Designing a minibinder for a PTS EIIA type-4 domain protein

The starting design is an 85-residue minibinder that lays two helices against its target, a PTS EIIA type-4 domain-containing protein from Lactobacillaceae. All structures and binding outcomes described here come from computational prediction, not from measurement.

Target sequence: MLAIIVTGHGEFTRGILQSAEMIFGKAQKVMAVTLGPNESVEDLVNHYRVAIQSMQPVSELLFLVDLWGGAPFNAAQQVVAQAPEKYGLIAGLNLPMLIEALTIQDQPLELVVPHLVRAAQGGVRHLDLSAQDDDED

Starting binder: GEEEELRELRAWEEAILAELREDALELRRMVDKELRAEGASEEEIDEVRRQIREMYIVVVLIIRRRFRRMRREVTGDEGEDDDDQ

Computed backbone of the complex, before any changes:
Amino acid sequence: MLAIIVTGHGEFTRGILQSAEMIFGKAQKVMAVTLGPNESVEDLVNHYRVAIQSMQPVSELLFLVDLWGGAPFNAAQQVVAQAPEKYGLIAGLNLPMLIEALTIQDQPLELVVPHLVRAAQGGVRHLDLSAQDDDED
Amino acid sequence: GEEEELRELRAWEEAILAELREDALELRRMVDKELRAEGASEEEIDEVRRQIREMYIVVVLIIRRRFRRMRREVTGDEGEDDDDQ
């Protein structure tokens, strides 16, 4: 079973997880681990390691991060770098992505990641008045 | 009874939405601080604020839809799926 850490700034991502659990039911091997307003990236990395220990045995792990490039992203990236074939990271968390992750948590990480990226993108659409982003590689 | 259960559901919904709003404001404040410390432009900051607002709105709508469904289940109107009135 894939372990999942939902992470981000403050308590917002914890609220998203609570909402997903209202819909899907309480999930196993899923934890919200968030950056407090007075915490450092190093503090958050330590929180991730504690969370991973509490979820053992963990064979594969996926971070779902609020925003690309922020402090939680950088902290999660440090942990992923230690086990890049077994740990993954997706940024741009939304509620559809998280709900979908809970339904396919029994699948291997390599299948889950591209599926969740597609589900998140498919759940967020805008009227694109510029053609440059439609299908660029 | 039914009336008390509906009252409890509305109170629960309001509490969750109030907490979510405060958490979204905290997220925006923390991200604003990080982006400014990294020298982000006002345009970049505004784009991330829009992203945060969109995430928040989607979560609010889904929570409200779920609570409407739960209230329908209490009143016995549970045969209707997709009814969000």

On the binder's first helix, L20, D23, A24 and L27 gather around target F12, and I16 rests on target M22. Binder M30 and V31 meet the target loops around H9, P37 and L67, while binder E26 and E34 supply hydrogen bonds. The second helix reaches target L67, F12, I16, L95 and P96. Every change below is made in the binder, starting from the running best.

Round 1. What does V59->Y do on the second helix? Prediction: binding is expected to be weaker. Binder V59 sits against target I16 and L95, and with tyrosine the model finds no reliable binding arrangement. A large ring with a polar tip probably fits poorly in this hydrophobic spot. Valine stays.

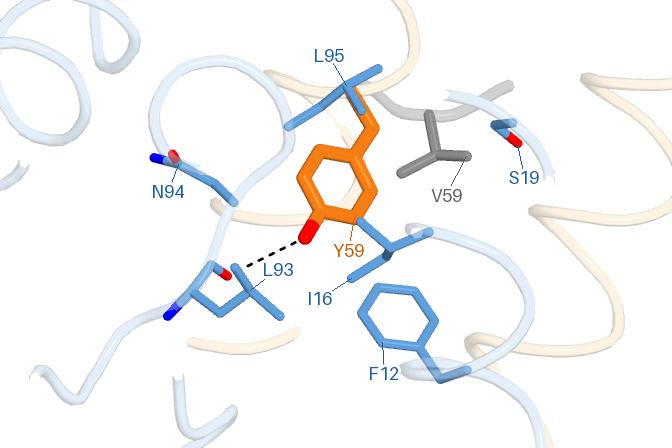
V59->Y near target F12, I16 and L95, with the old side chain in gray, the new one in orange and target residues in blue. The close-ups each come from a single predicted structure, whose polar contacts are dashed; a bond that most other predictions lack is treated as absent in the text.

Round 2. How does the first helix respond to E34->P? Prediction: modelled binding weakens. Binder E34 hydrogen-bonds to target H9 and to the backbone of target A71, whereas the proline variant has no dependable placement. Proline cannot make those side-chain bonds and tends to disrupt helices, either of which could explain the loss. The change is dropped.

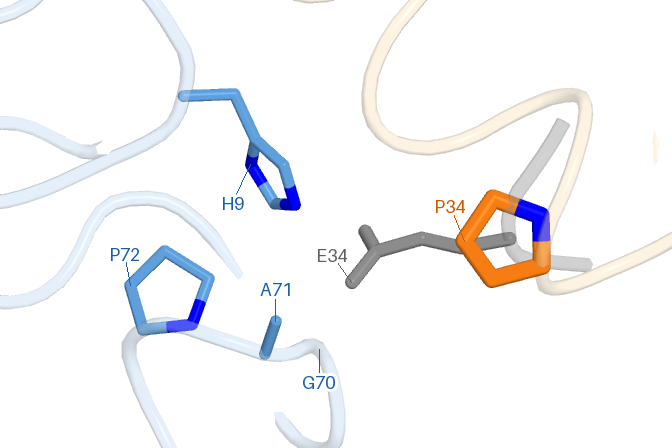
E34->P beside target H9, G70 and A71.

Round 3. What follows from A15->G/I62->M? Prediction: the pair gives stronger predicted binding. Binder position 15 has no consistent target contact before or after. On the second helix, I62 touches target L95, while M62 reaches both L95 and P96. The longer, flexible side chain plausibly covers more of this hydrophobic patch, although neither change is tested alone. Both enter the running best.

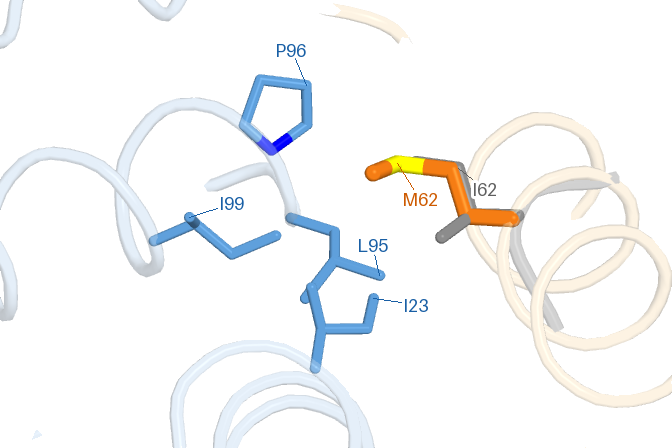
I62->M among target I23, L95, P96 and I99.

Round 4. What is the effect of E34->D, which shortens the acid by one carbon? Prediction: computed binding is weaker. Aspartate keeps the hydrogen bonds to target H9 and A71, still lies against G70 and A71, and adds packing with H9. Binder M30 also gains target G10, and binder V48 gains target L67. These contacts do not explain the decline, though aspartate's lower preference for helices may contribute. Glutamate is retained.

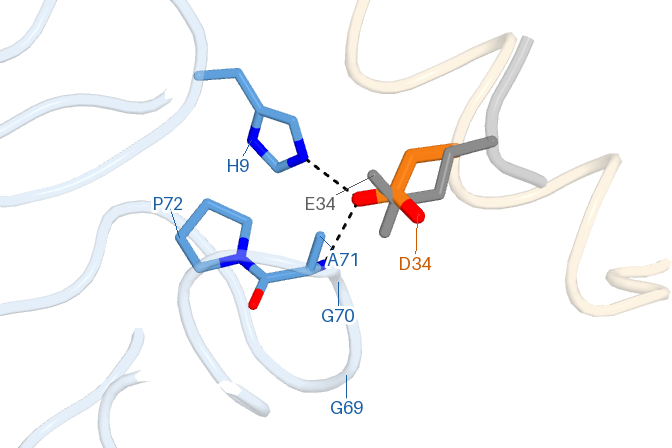
E34->D with target H9, G70 and A71.

Round 5. How does the second helix fare with M55->N/R66->F? Prediction: predicted binding is much weaker. Binder M55 lies on target F12, and binder R66 on target M22 and I23, but the variant cannot be placed with confidence. A short polar asparagine seems a poor partner for the F12 ring, and the rigid phenylalanine may fit badly too. Their effects cannot be separated, and neither is kept.

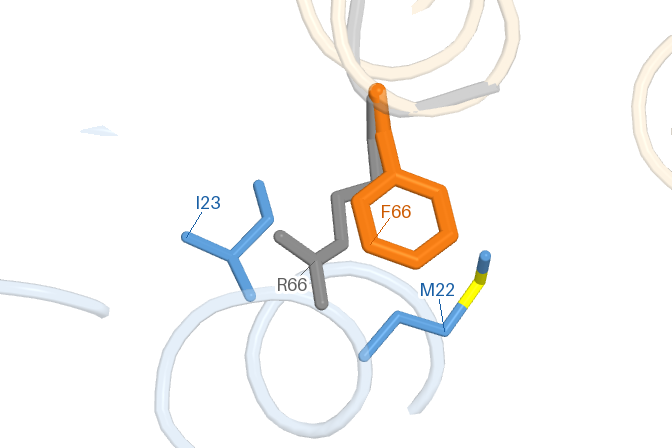
R66->F next to target M22 and I23.

Round 6. What comes of L27->M in the first helix? Prediction: modelled binding becomes much stronger. Leucine contacts target H9 and F12, whereas methionine keeps F12 and extends to target D66 and L67. Binder M30 picks up target G10 as well. An unbranched hydrophobic chain appears able to reach between F12 and the neighbouring loop in a way leucine cannot. M27 joins the running best.

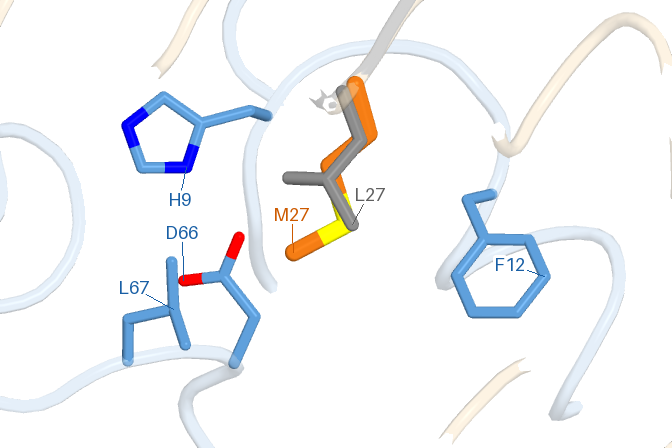
L27->M among target H9, F12, D66 and L67.

Round 7. Where does M27->L/R66->Q leave the design? Prediction: it has weaker predicted binding. Leucine returns to target H9 and F12, giving up D66 and L67, and binder M30 loses target G10. Binder Q66 touches target M22 and I23, just as arginine does. Since round 6 isolates position 27, the reversal is the likely cause, with glutamine's share unknown. The running best stands.

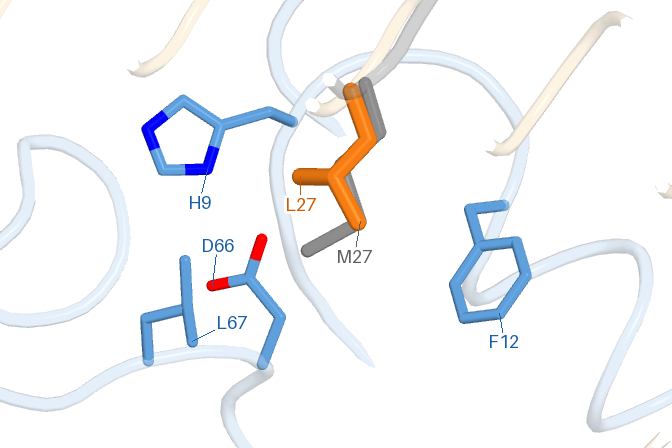
M27->L among target H9, F12, D66 and L67.

Round 8. What happens with the larger side chains of L20->Y/A24->L? Prediction: computed binding is about the same. Binder Y20 keeps leucine's contacts with target F12 and G15, adds I16, and hydrogen-bonds to S19 and the backbone of G15 and I16. Binder L24 rests on target F12, as alanine does. On the second helix, V58 gains target V124, but V59 loses target L95 and I63 loses target S19. Gains on one helix may be offset on the other, and the pair is not adopted.

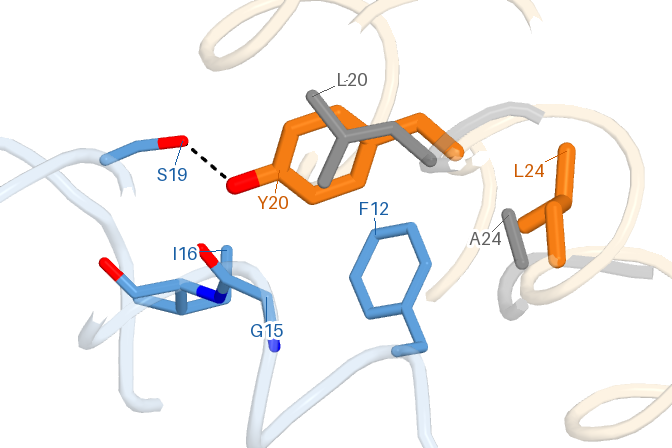
L20->Y/A24->L facing target F12, G15, I16 and S19.

Round 9. What does M27->Q do? Prediction: expected binding is far weaker. Methionine's contacts with target F12, D66 and L67 give way to an uncertain arrangement of the complex. Glutamine has a similar length but ends in a polar amide. Taken with the leucine result, this suggests that the position needs both reach and hydrophobic character. Methionine remains.

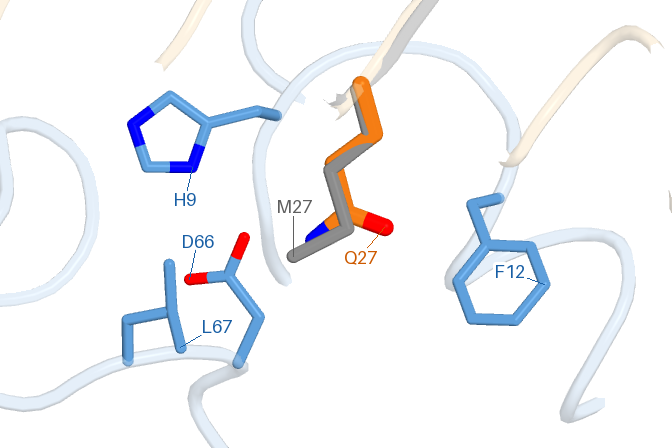
M27->Q near target H9, F12, D66 and L67.

Round 10. How does E34->P/R66->Y compare with the running best? Prediction: modelled binding is much weaker. The changes replace the binder's hydrogen-bonding partner for target H9 and A71 and the arginine lying on target M22 and I23. No convincing complex emerges. Proline is already unfavorable alone in round 2, so this says little about tyrosine. Both are discarded.

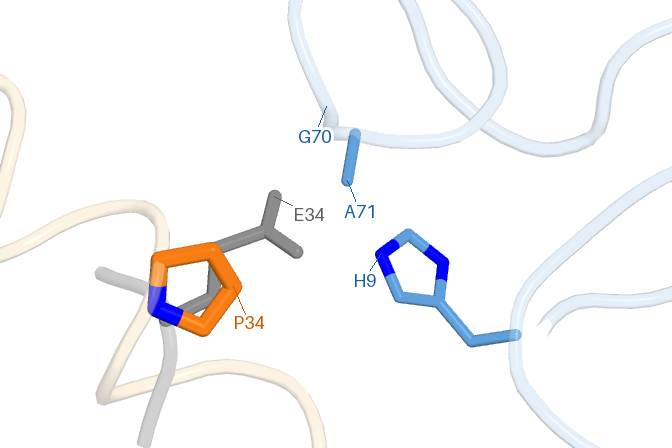
E34->P with target H9, G70 and A71 nearby.

Round 11. What results from D23->G/R66->E? Prediction: stronger binding is computed. Binder D23 lies against target E11 and F12, while glycine only grazes F12. Binder E66 preserves the contacts with target M22 and I23. Binder M27 gains target H9 and binder M62 gains target I23, though binder M30 loses target G10. Removing an acid beside target E11 may ease repulsion, and glutamate may suit this acidic target's rim after all, but neither change is isolated. Both are carried forward.

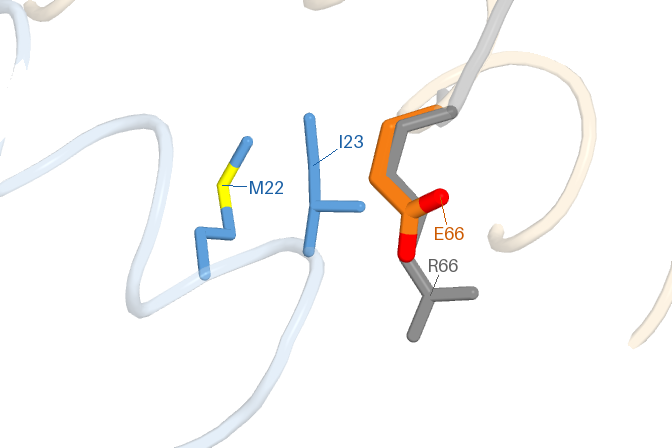
R66->E beside target M22 and I23.

Round 12. What is the consequence of M30->A? Prediction: binding is predicted to be far weaker. Binder M30 spans target H9, L35, G36 and P37, and the alanine variant has no well-defined position on the target. A lone methyl group presumably cannot bridge these two loops. M30 is kept.

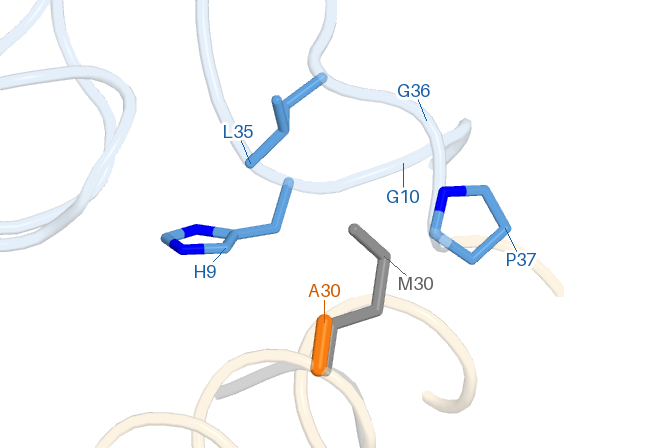
M30->A facing target H9, L35, G36 and P37.

Round 13. How does M30->L/E34->Q turn out? Prediction: computed binding is much weaker. The original binder residues cover target H9, the L35 to P37 loop, G70 and A71, and the variant yields no trustworthy interface. Leucine is branched and shorter than methionine, while glutamine lacks glutamate's charge. Either difference could matter, since both residues meet target H9. Neither change is taken up.

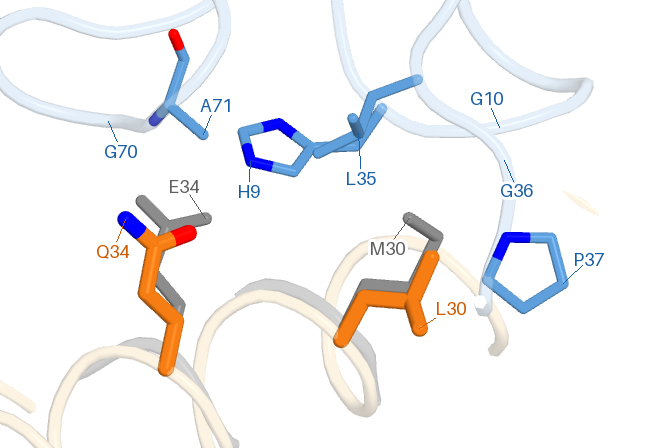
M30->L/E34->Q around target H9, P37, G70 and A71.

Round 14. What does the first helix make of E19->F/G23->L? Prediction: modelled binding is far weaker. Binder E19 only brushes target Q18, and binder G23 only brushes target F12, yet the variant's placement becomes unreliable. Sparse contact need not mean spare room: leucine may crowd target E11 and F12, though phenylalanine could also be responsible. The running best is unchanged.

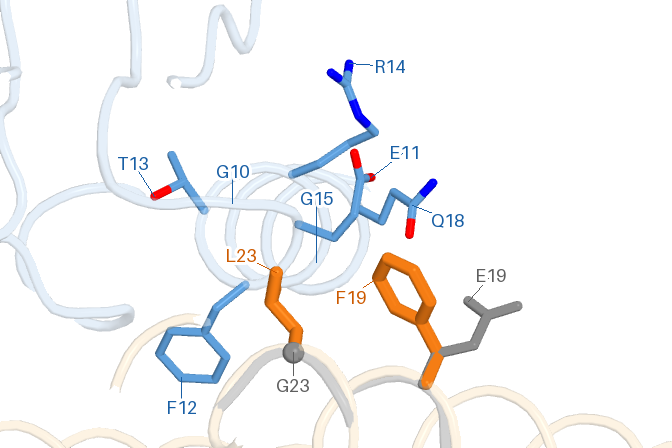
E19->F/G23->L near target E11, F12, G15 and Q18.

Round 15. What about V48->I/Q51->R on the second helix? Prediction: much weaker binding is expected. Binder Q51 lies against target L67, which binder V48 scarcely reaches. With both enlarged, the model cannot settle on a complex. Extra bulk or a new charge beside this hydrophobic loop residue may be the cause. The pair is set aside.

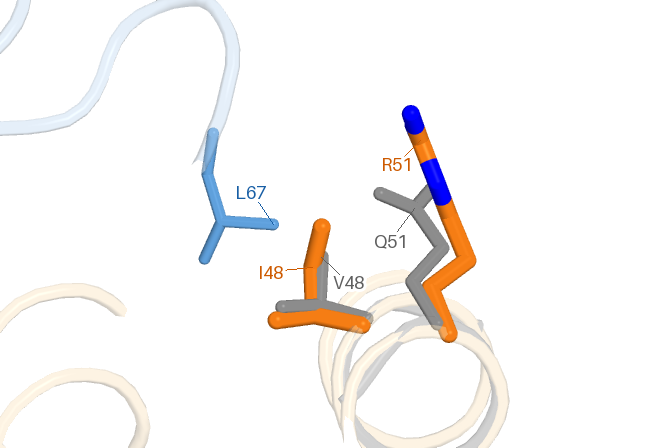
V48->I/Q51->R beside target L67.

Round 16. What is the outcome of E19->L/L20->E? Prediction: predicted binding weakens. Binder L19 makes no lasting target contact. Binder E20 hydrogen-bonds to target S19 but gives up leucine's packing on F12 and G15. Binder W12 loses target M22, while binder V59 gains target F12. The new hydrogen bond probably fails to repay the lost hydrophobic cover, although position 19 may contribute. Neither change is retained.

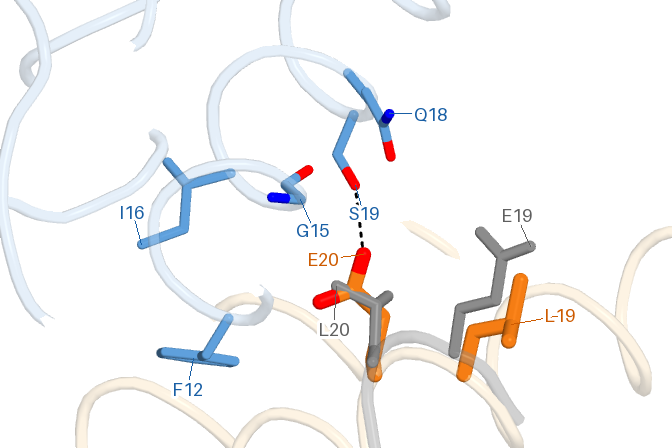
E19->L/L20->E facing target F12, G15, Q18 and S19.

Round 17. How does the design respond to G23->V/E26->N? Prediction: computed binding is far weaker. Binder G23 sits at the edge of target F12, and binder E26 hydrogen-bonds to the backbone of target E11. The variant has no credible binding arrangement. Branched valine may crowd the interface, and the shorter asparagine may miss the backbone bond, but their roles are unresolved. Both are dropped.

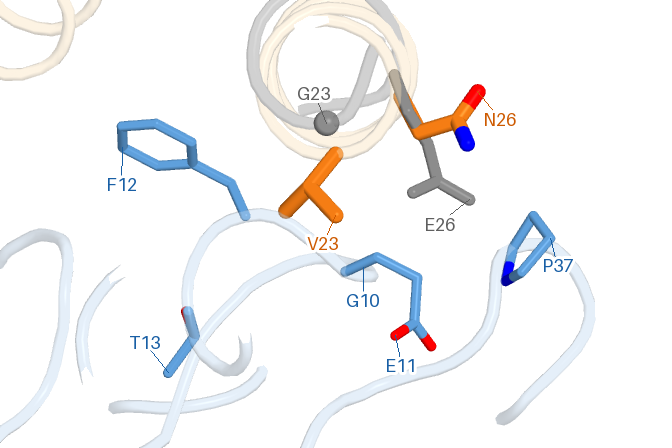
G23->V/E26->N near target G10, E11, F12 and P37.

The best design overall is the one from round 11, carrying A15->G/D23->G/L27->M/I62->M/R66->E. Its interface is modelled with confidence, and its predicted binding is much stronger than that of the start.

Final binder: GEEEELRELRAWEEGILAELREGALEMRRMVDKELRAEGASEEEIDEVRRQIREMYIVVVLMIRREFRRMRREVTGDEGEDDDDQ

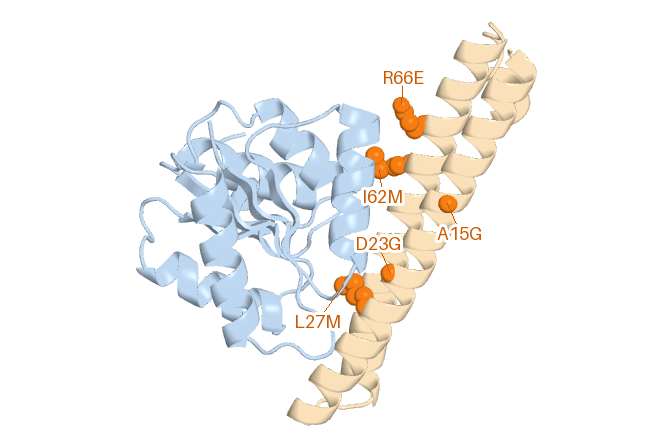
The whole final complex, with the target in pale blue, the binder in pale orange and side chains that differ from the start as orange spheres.

The predictions favor a hydrophobic core around target F12 and the adjoining loops. The clearest preferences are for methionine at binder 27, reaching target H9, F12, D66 and L67, and at binder 30, bridging target H9 and the L35 to P37 loop. Binder L20, A24, M55 and Y56 complete the cover of F12, and V31 and Q51 meet target L67. Glutamate is favored at binder 34 for its hydrogen bonds to target H9 and A71, while binder E26 holds the backbone of target E11.

Along the second helix, the predictions favor a compact valine at 59 against target L95. Methionine at 62, glutamate at 66 and glycine at 23 on the first helix belong to the best combination, though their support comes only from paired changes.

The single changes to avoid are glutamine or leucine at binder 27, alanine at 30, proline or aspartate at 34, and tyrosine at 59. Paired changes also argue, less firmly, against branched side chains at 23, an acid at 20, asparagine at 26 or 55, aromatic rings at 66, and added bulk at 48 and 51.